# Substitutions in a nanobody against a Methanobrevibacter response regulator

The target is a Methanobrevibacter response regulator, possibly a single domain of it: MNERILIVEDEAITALDLKYSLEELGYEIVDTVDTGQAAIDTAAEKTPDVVLMDIKLKGDMEGIEAAEVISEWHIPIIYLTANTDAATFEKSNIKGSYGFVSKPYDINKLDKTLKITINRARLEEKKLNDASGFTK

The starting nanobody is: EVQLVESGGGQVETGGSLRLSCQASGSDFSVLTLAWFRQRPGKEREFVATISSIDGTTTYGSSVKGRFTISRDNAKSTVYLQMNSLKPEDTAVYYCYATNFKDKSWGQGTQVTVSS

Computed backbone of the complex, before any changes:
């Protein structure tokens, strides 16, 4: 499996646990960052297939705000949250494919969510490319 | 392939203003999401501002919010960065960035130097 993941998590132990668990499943972790600003910078530079994004991050930029920017670049987001509060999600302006995974993480549920979210993003990209005539 | 050419850089005193321009060619400008990044001396390239191709929504990096404004003029295939209240910390090479469904392109950069 060659899917490339950017992890955005401000708790270092959690980030390392995610990295090692996902690498064991065959994913490539392109980087682990701990702020929304760094997530945007790294997504532009390394172009991951998906971003695992903690909703609450340290610093001035929240995970939701960073995800809104990154989603404009056709990179899907999976939110990591202690709850799946519908009100928090309804405030977001996320474009394209996205998913949720609750903390504490179930690695098998995370793996399934990753595969579904990436596949949806690829189908959307193909559909948009076909409609635009861009593929040639 | 999208080609991006930045202009408008230069030297300015603290508290001054500059307007950067980035002209795009080689693709339909109206579908491009456009952004500015900068690379300060000794640092990695960092996000400054972006403007959506879909609804024109703008988002800014925390260090420039309230001082910089991104805008686009589709008729001129140009994206702008209005930089006000400049600080020495804003000294950097500023890069234009464009993306669509498949392609991502960077400009060559324009130098901005803010003197104290």

Numbering is sequential along each chain, not by an antibody scheme. All structures and outcomes here are computed predictions, and none is a laboratory measurement.

The site is largely helical, with several acidic residues around a nonpolar patch formed by target Ile40, Ala44, Val69 and Trp73. The binder covers it with framework Phe37 and Phe47, CDR2 Thr50, and CDR3 Tyr97 and Thr99, while its Arg45 pairs with target Glu45. The starting nanobody is the first working design.

## Trial 1: aspartate 55 to phenylalanine, lysine 104 to serine

Engineered into the working design, these substitutions are predicted to loosen binding greatly. In CDR2, Asp55 sits near the like-charged target Glu72, and CDR3 Lys104 rests on target Thr47. The variant has no reliable pose, so any benefit from removing the repulsion is hidden, and neither change can be singled out.

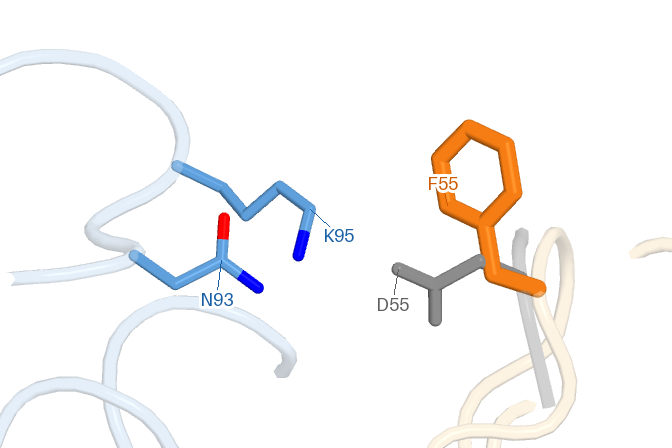
Aspartate 55 to phenylalanine, overlaid on the earlier pose, with the old side chain gray, the new one orange and target Asn93 and Lys95 blue. Here and below, any dashes link polar atoms that lie close in one sampled model; the text counts only contacts that most of the models share.

## Trial 2: lysine 102 to arginine

Arginine at CDR3 position 102 is expected to leave the complex about as strong. The lysine only grazes target Glu125 and Asn129. Arginine forms salt bridges with target Asp49 and Glu125 but also nears target Arg122, whose charge may offset them. The working design keeps lysine.

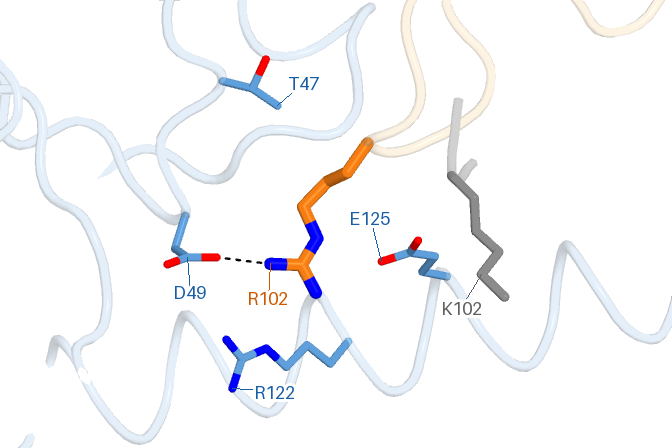
Lysine 102 to arginine, with target Asp49, Arg122 and Glu125.

## Trial 3: phenylalanine 101 to leucine, lysine 102 to arginine

The Leu101/Arg102 variant is a better predicted binder and becomes the working design. In CDR3, Phe101 contacts target His74 and Leu128; leucine keeps both and adds Glu125 and Asn129. Arg102 again bridges target Asp49 and Glu125, now without the Arg122 repulsion. Since arginine alone is neutral, leucine probably makes the difference, by itself or by helping its neighbor settle.

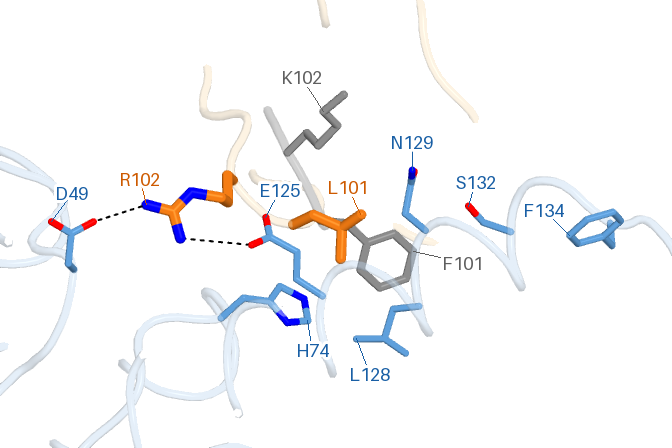
Phenylalanine 101 to leucine and lysine 102 to arginine, with target Asp49, His74, Glu125, Leu128 and Asn129.

## Trial 4: threonine 33 to isoleucine, leucine 101 to arginine

The predicted verdict on Ile33 with Arg101 is a large loss. CDR1 Thr33 lies against target Trp73, and Leu101 against target His74 and the Glu125–Asn129 helix. Either larger side chain could crowd its site, but no dependable pose emerges to show which. Both are dropped.

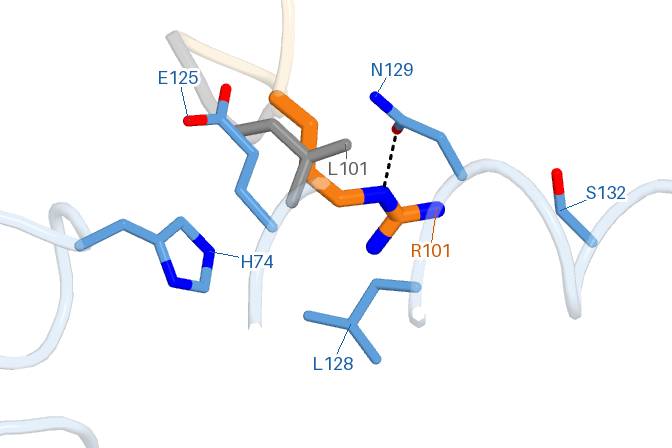
Leucine 101 to arginine, with target His74, Glu125, Leu128 and Asn129.

## Trial 5: tyrosine 97 to lysine, arginine 102 to lysine

The two lysines probably leave binding about as tight. Lys97 keeps tyrosine's contact with target Ala44 but loses Trp73. Lys102 touches target Glu125 without arginine's salt bridges, and Leu101 loses most of its packing. New hydrogen bonds, from Thr33 to target Glu72 and Thr99 to target Trp73, may compensate. The working design stands.

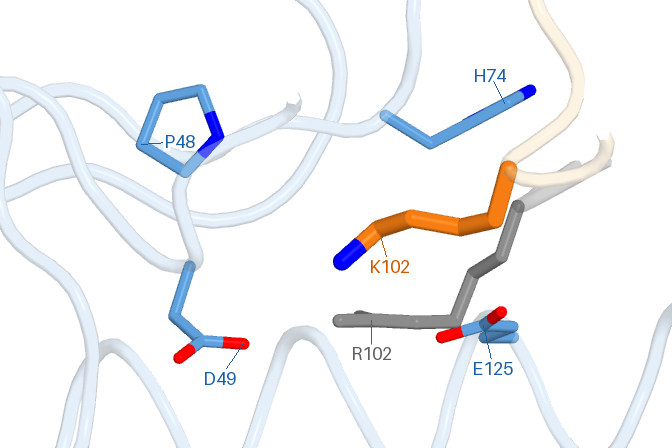
Arginine 102 to lysine, with target Asp49, His74 and Glu125.

## Trial 6: threonine 33 to asparagine

Introduced alone, Asn33 tightens predicted binding and is carried forward. Threonine leans on target Trp73, whereas asparagine hydrogen-bonds to the backbone of target Glu72. A small amide can donate to an exposed carbonyl without adding charge beside the glutamate, which plausibly explains the gain.

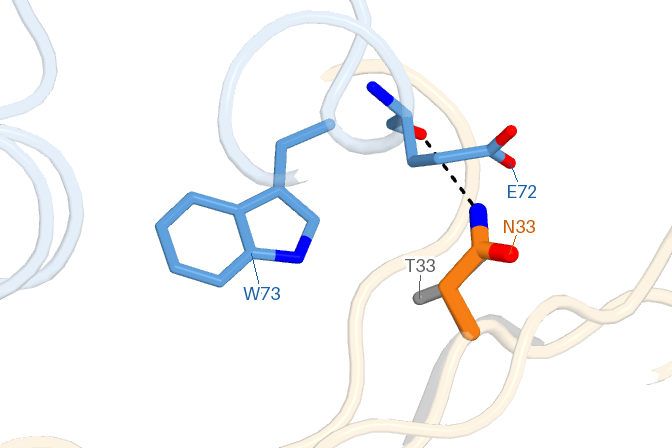
Threonine 33 to asparagine, with target Glu72 and Trp73.

## Trial 7: isoleucine 54 to methionine, leucine 101 to aspartate

Met54 with Asp101 is expected to weaken the complex. CDR2 Ile54 just brushes target Glu72, and methionine finds no lasting contact. Asp101 only skims the four target residues that leucine packs against, and brings a negative charge near target Glu125. That seems the likelier cause, though it is not isolated. Neither is kept.

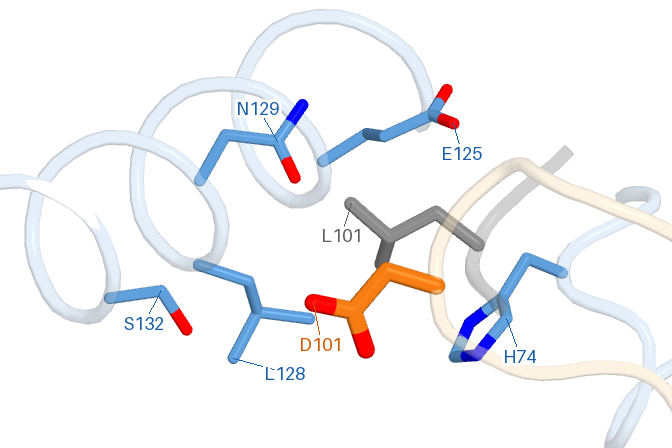
Leucine 101 to aspartate, with target His74, Glu125, Leu128 and Asn129.

## Trial 8: asparagine 33 to leucine

The Leu33 variant is a far worse predicted binder and is set aside. Leucine is close to asparagine in size, but its side chain cannot hydrogen-bond to the backbone of target Glu72, and the model finds no convincing pose. Threonine is tolerated here, so polarity may matter more than that one bond.

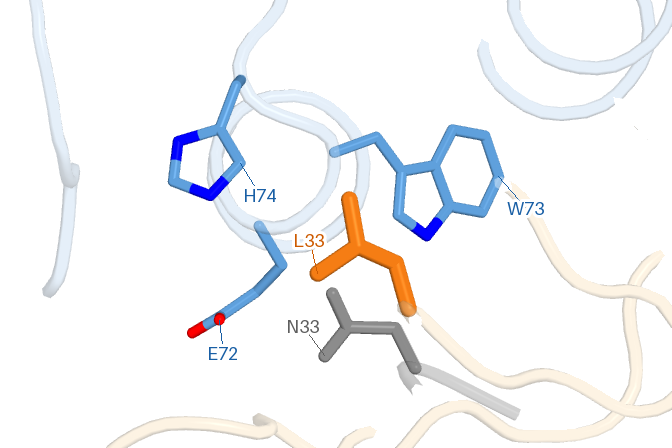
Asparagine 33 to leucine, with target Glu72, Trp73 and His74.

## Trial 9: threonine 50 to isoleucine

For Ile50, the computed verdict is a large loss. Thr50 packs against target Val69, seemingly a good partner for isoleucine, yet the variant cannot be placed with confidence. The position may need threonine's small size or its hydroxyl, and threonine stays.

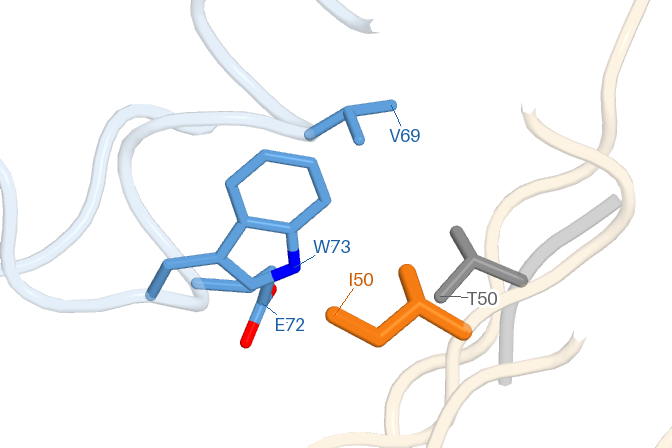
Threonine 50 to isoleucine, with target Val69, Glu72 and Trp73.

## Trial 10: leucine 101 to tyrosine, arginine 102 to glutamine

Tyr101 with Gln102 probably leaves the binder holding about as tightly, in a shifted pose. Tyrosine gives up target His74 and Leu128 but reaches Lys136 and hydrogen-bonds to Asn129. Glutamine loses the salt bridge to target Asp49, while framework Arg45 gains one with target Asp41. The exchanges appear to balance, and the working design is unchanged.

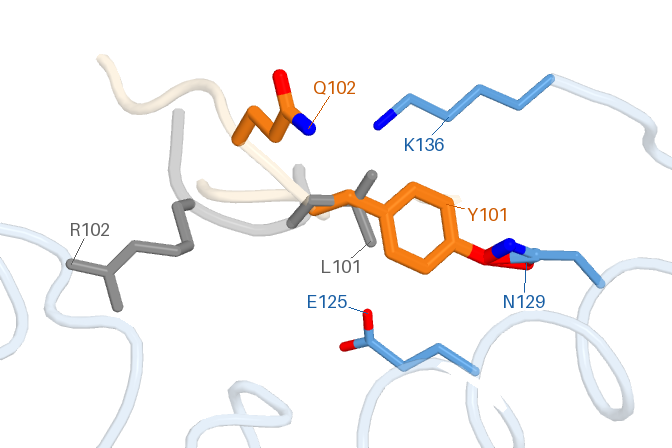
Leucine 101 to tyrosine and arginine 102 to glutamine, with target Glu125, Asn129 and Lys136.

## Trial 11: threonine 99 to tyrosine

Built into the working design, Tyr99 is predicted to loosen binding sharply. Thr99 sits directly against target Trp73, and with tyrosine no trustworthy pose remains. There is probably too little room for another ring beside the indole. Threonine is retained.

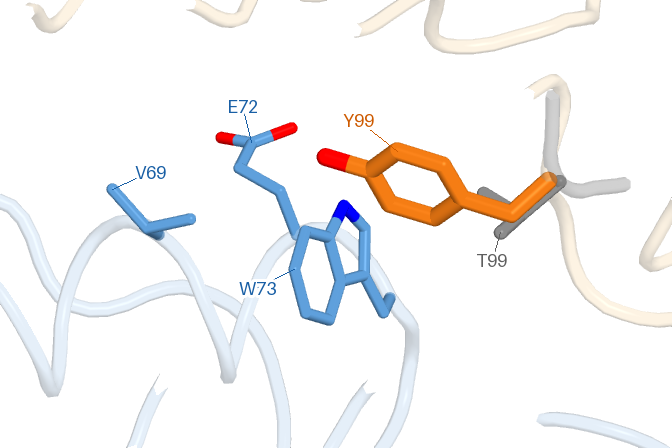
Threonine 99 to tyrosine, overlaid on the earlier pose, with target Val69, Glu72 and Trp73.

## Trial 12: threonine 59 to valine, tyrosine 97 to histidine

Val59 with His97 is expected to weaken the complex greatly, and both are discarded. In CDR2, valine keeps threonine's contact with target Val69 but loses Glu65. His97 keeps target Ala44 but loses Trp73. The pose moves, and Phe47 loses its backbone hydrogen bond to target Gln37. Lys97 also loses Trp73, in a neutral trial, so that contact alone is an unlikely explanation.

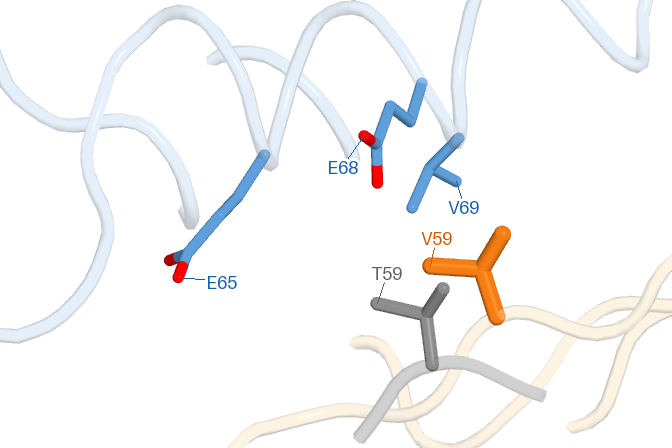
Threonine 59 to valine, with target Glu65, Glu68 and Val69.

## Trial 13: aspartate 55 to glutamine, arginine 102 to threonine

The Gln55/Thr102 variant is a much poorer predicted binder, with no credible pose, and is not kept. Asp55 has no steady contact at this stage, while Arg102 bridges target Asp49 and packs on Glu125. Threonine lacks that charge and reach, but the bridge is also absent from neutral variants, so the contacts leave the size of this loss unexplained.

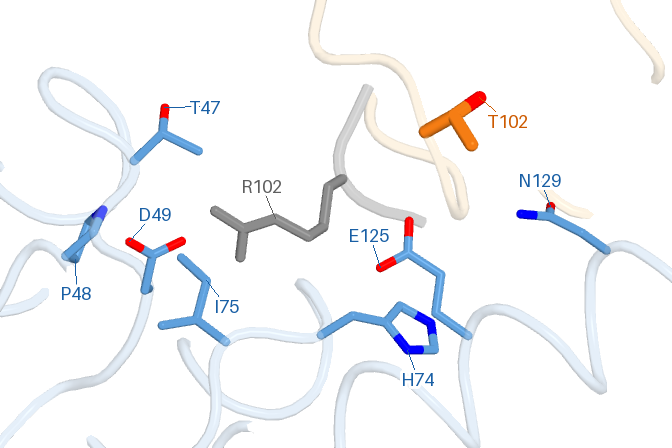
Arginine 102 to threonine, overlaid on the earlier pose, with target Asp49, His74 and Glu125.

## Trial 14: asparagine 100 to histidine, leucine 101 to serine

The predicted verdict on His100 with Ser101 is a large gain, and the pair enters the working design. CDR3 Asn100 has no stable contact, and histidine only grazes target Asn129. Serine trades leucine's packing for hydrogen bonds to target Glu125 and Asn129, with another to Glu125 involving backbone.

Arg102 now pairs with target Glu125 and hydrogen-bonds along the target's loops at Thr47, Pro48 and His74. Thr50 moves from target Val69 to hydrogen-bond with Trp73, and Asn33 exchanges its Glu72 bond for Trp73 packing. The small, polar serine may let CDR3 seat more closely, though histidine could also shape the loop.

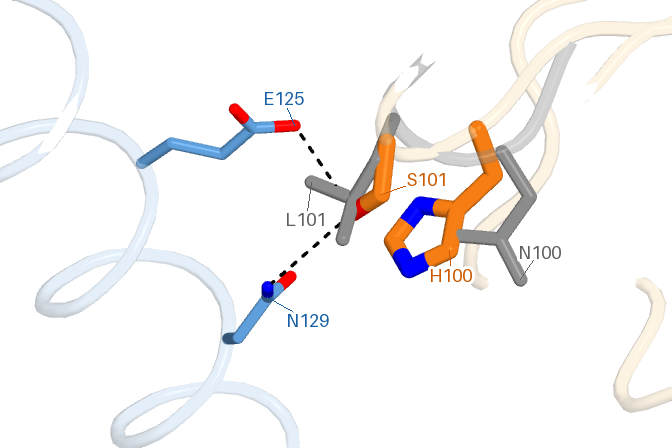
Asparagine 100 to histidine and leucine 101 to serine, with target Glu125 and Asn129.

## Trial 15: threonine 50 to lysine, arginine 102 to phenylalanine

Lys50 with Phe102 probably leaves binding far weaker, and neither is adopted. Lysine puts a long, charged chain where threonine meets target Trp73. Phenylalanine cannot supply arginine's side-chain hydrogen bonds or its salt bridge to target Glu125. With no reliable pose, either could be responsible.

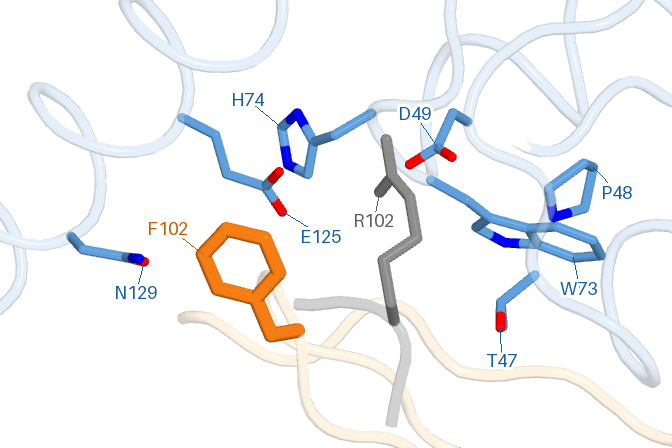
Arginine 102 to phenylalanine, with target Thr47, Pro48, His74 and Glu125.

## Trial 16: asparagine 33 to tyrosine, serine 101 to threonine

Placed in the working design, Tyr33 and Thr101 greatly loosen predicted binding and are rejected. Tyrosine rests on target Glu72, where asparagine meets Trp73. Threonine keeps the hydrogen bond to target Asn129 but only packs against Glu125. The pose shifts, and Arg45 loses its salt bridge to target Asp41. Extra bulk at either position may displace the binder.

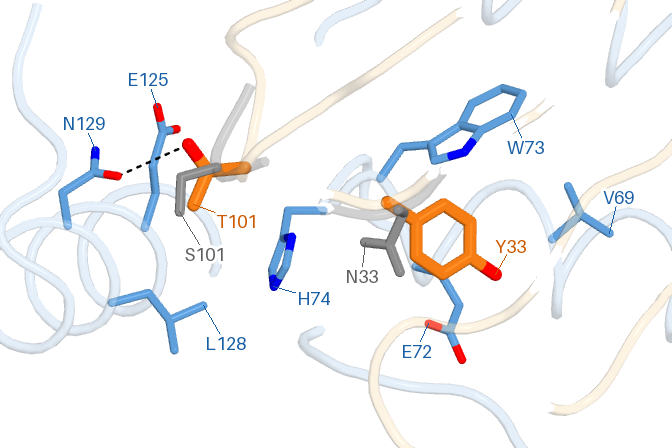
Asparagine 33 to tyrosine and serine 101 to threonine, with target Glu72, Trp73, Glu125 and Asn129.

## The resulting design

The best design comes from trial 14, carrying Asn33, His100, Ser101 and Arg102. It is predicted to bind far better than the start, with a confidently modelled interface: EVQLVESGGGQVETGGSLRLSCQASGSDFSVLNLAWFRQRPGKEREFVATISSIDGTTTYGSSVKGRFTISRDNAKSTVYLQMNSLKPEDTAVYYCYATHSRDKSWGQGTQVTVSS

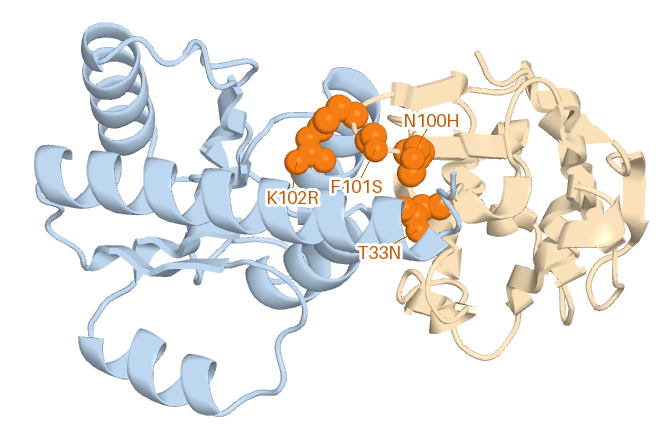
The final complex, target pale blue and binder pale orange, with changed side chains as orange spheres.

## What the predictions favor

Around target Trp73, the predictions favor small polar side chains on the binder: asparagine at 33 and threonine at 50 and 99. Binder Phe37, Phe47 and Tyr97 cover the nonpolar patch, while Arg45 and Lys104 pair with target Glu45, and Arg45 also with Asp41. The two phenylalanines and Arg45 are never varied, so their importance rests on contacts alone.

Toward target Glu125 and Asn129, the preferred CDR3 has a hydrogen-bonding serine at 101, tested only together with His100. A long, positive arginine at 102 links Glu125 to the neighboring target loops.

Avoid leucine at 33, isoleucine at 50 and tyrosine at 99, each a large predicted loss on its own. Charged residues at 101, short or aromatic ones at 102, and replacements for Asp55 also fare poorly, but only in paired substitutions, so those cautions are less certain.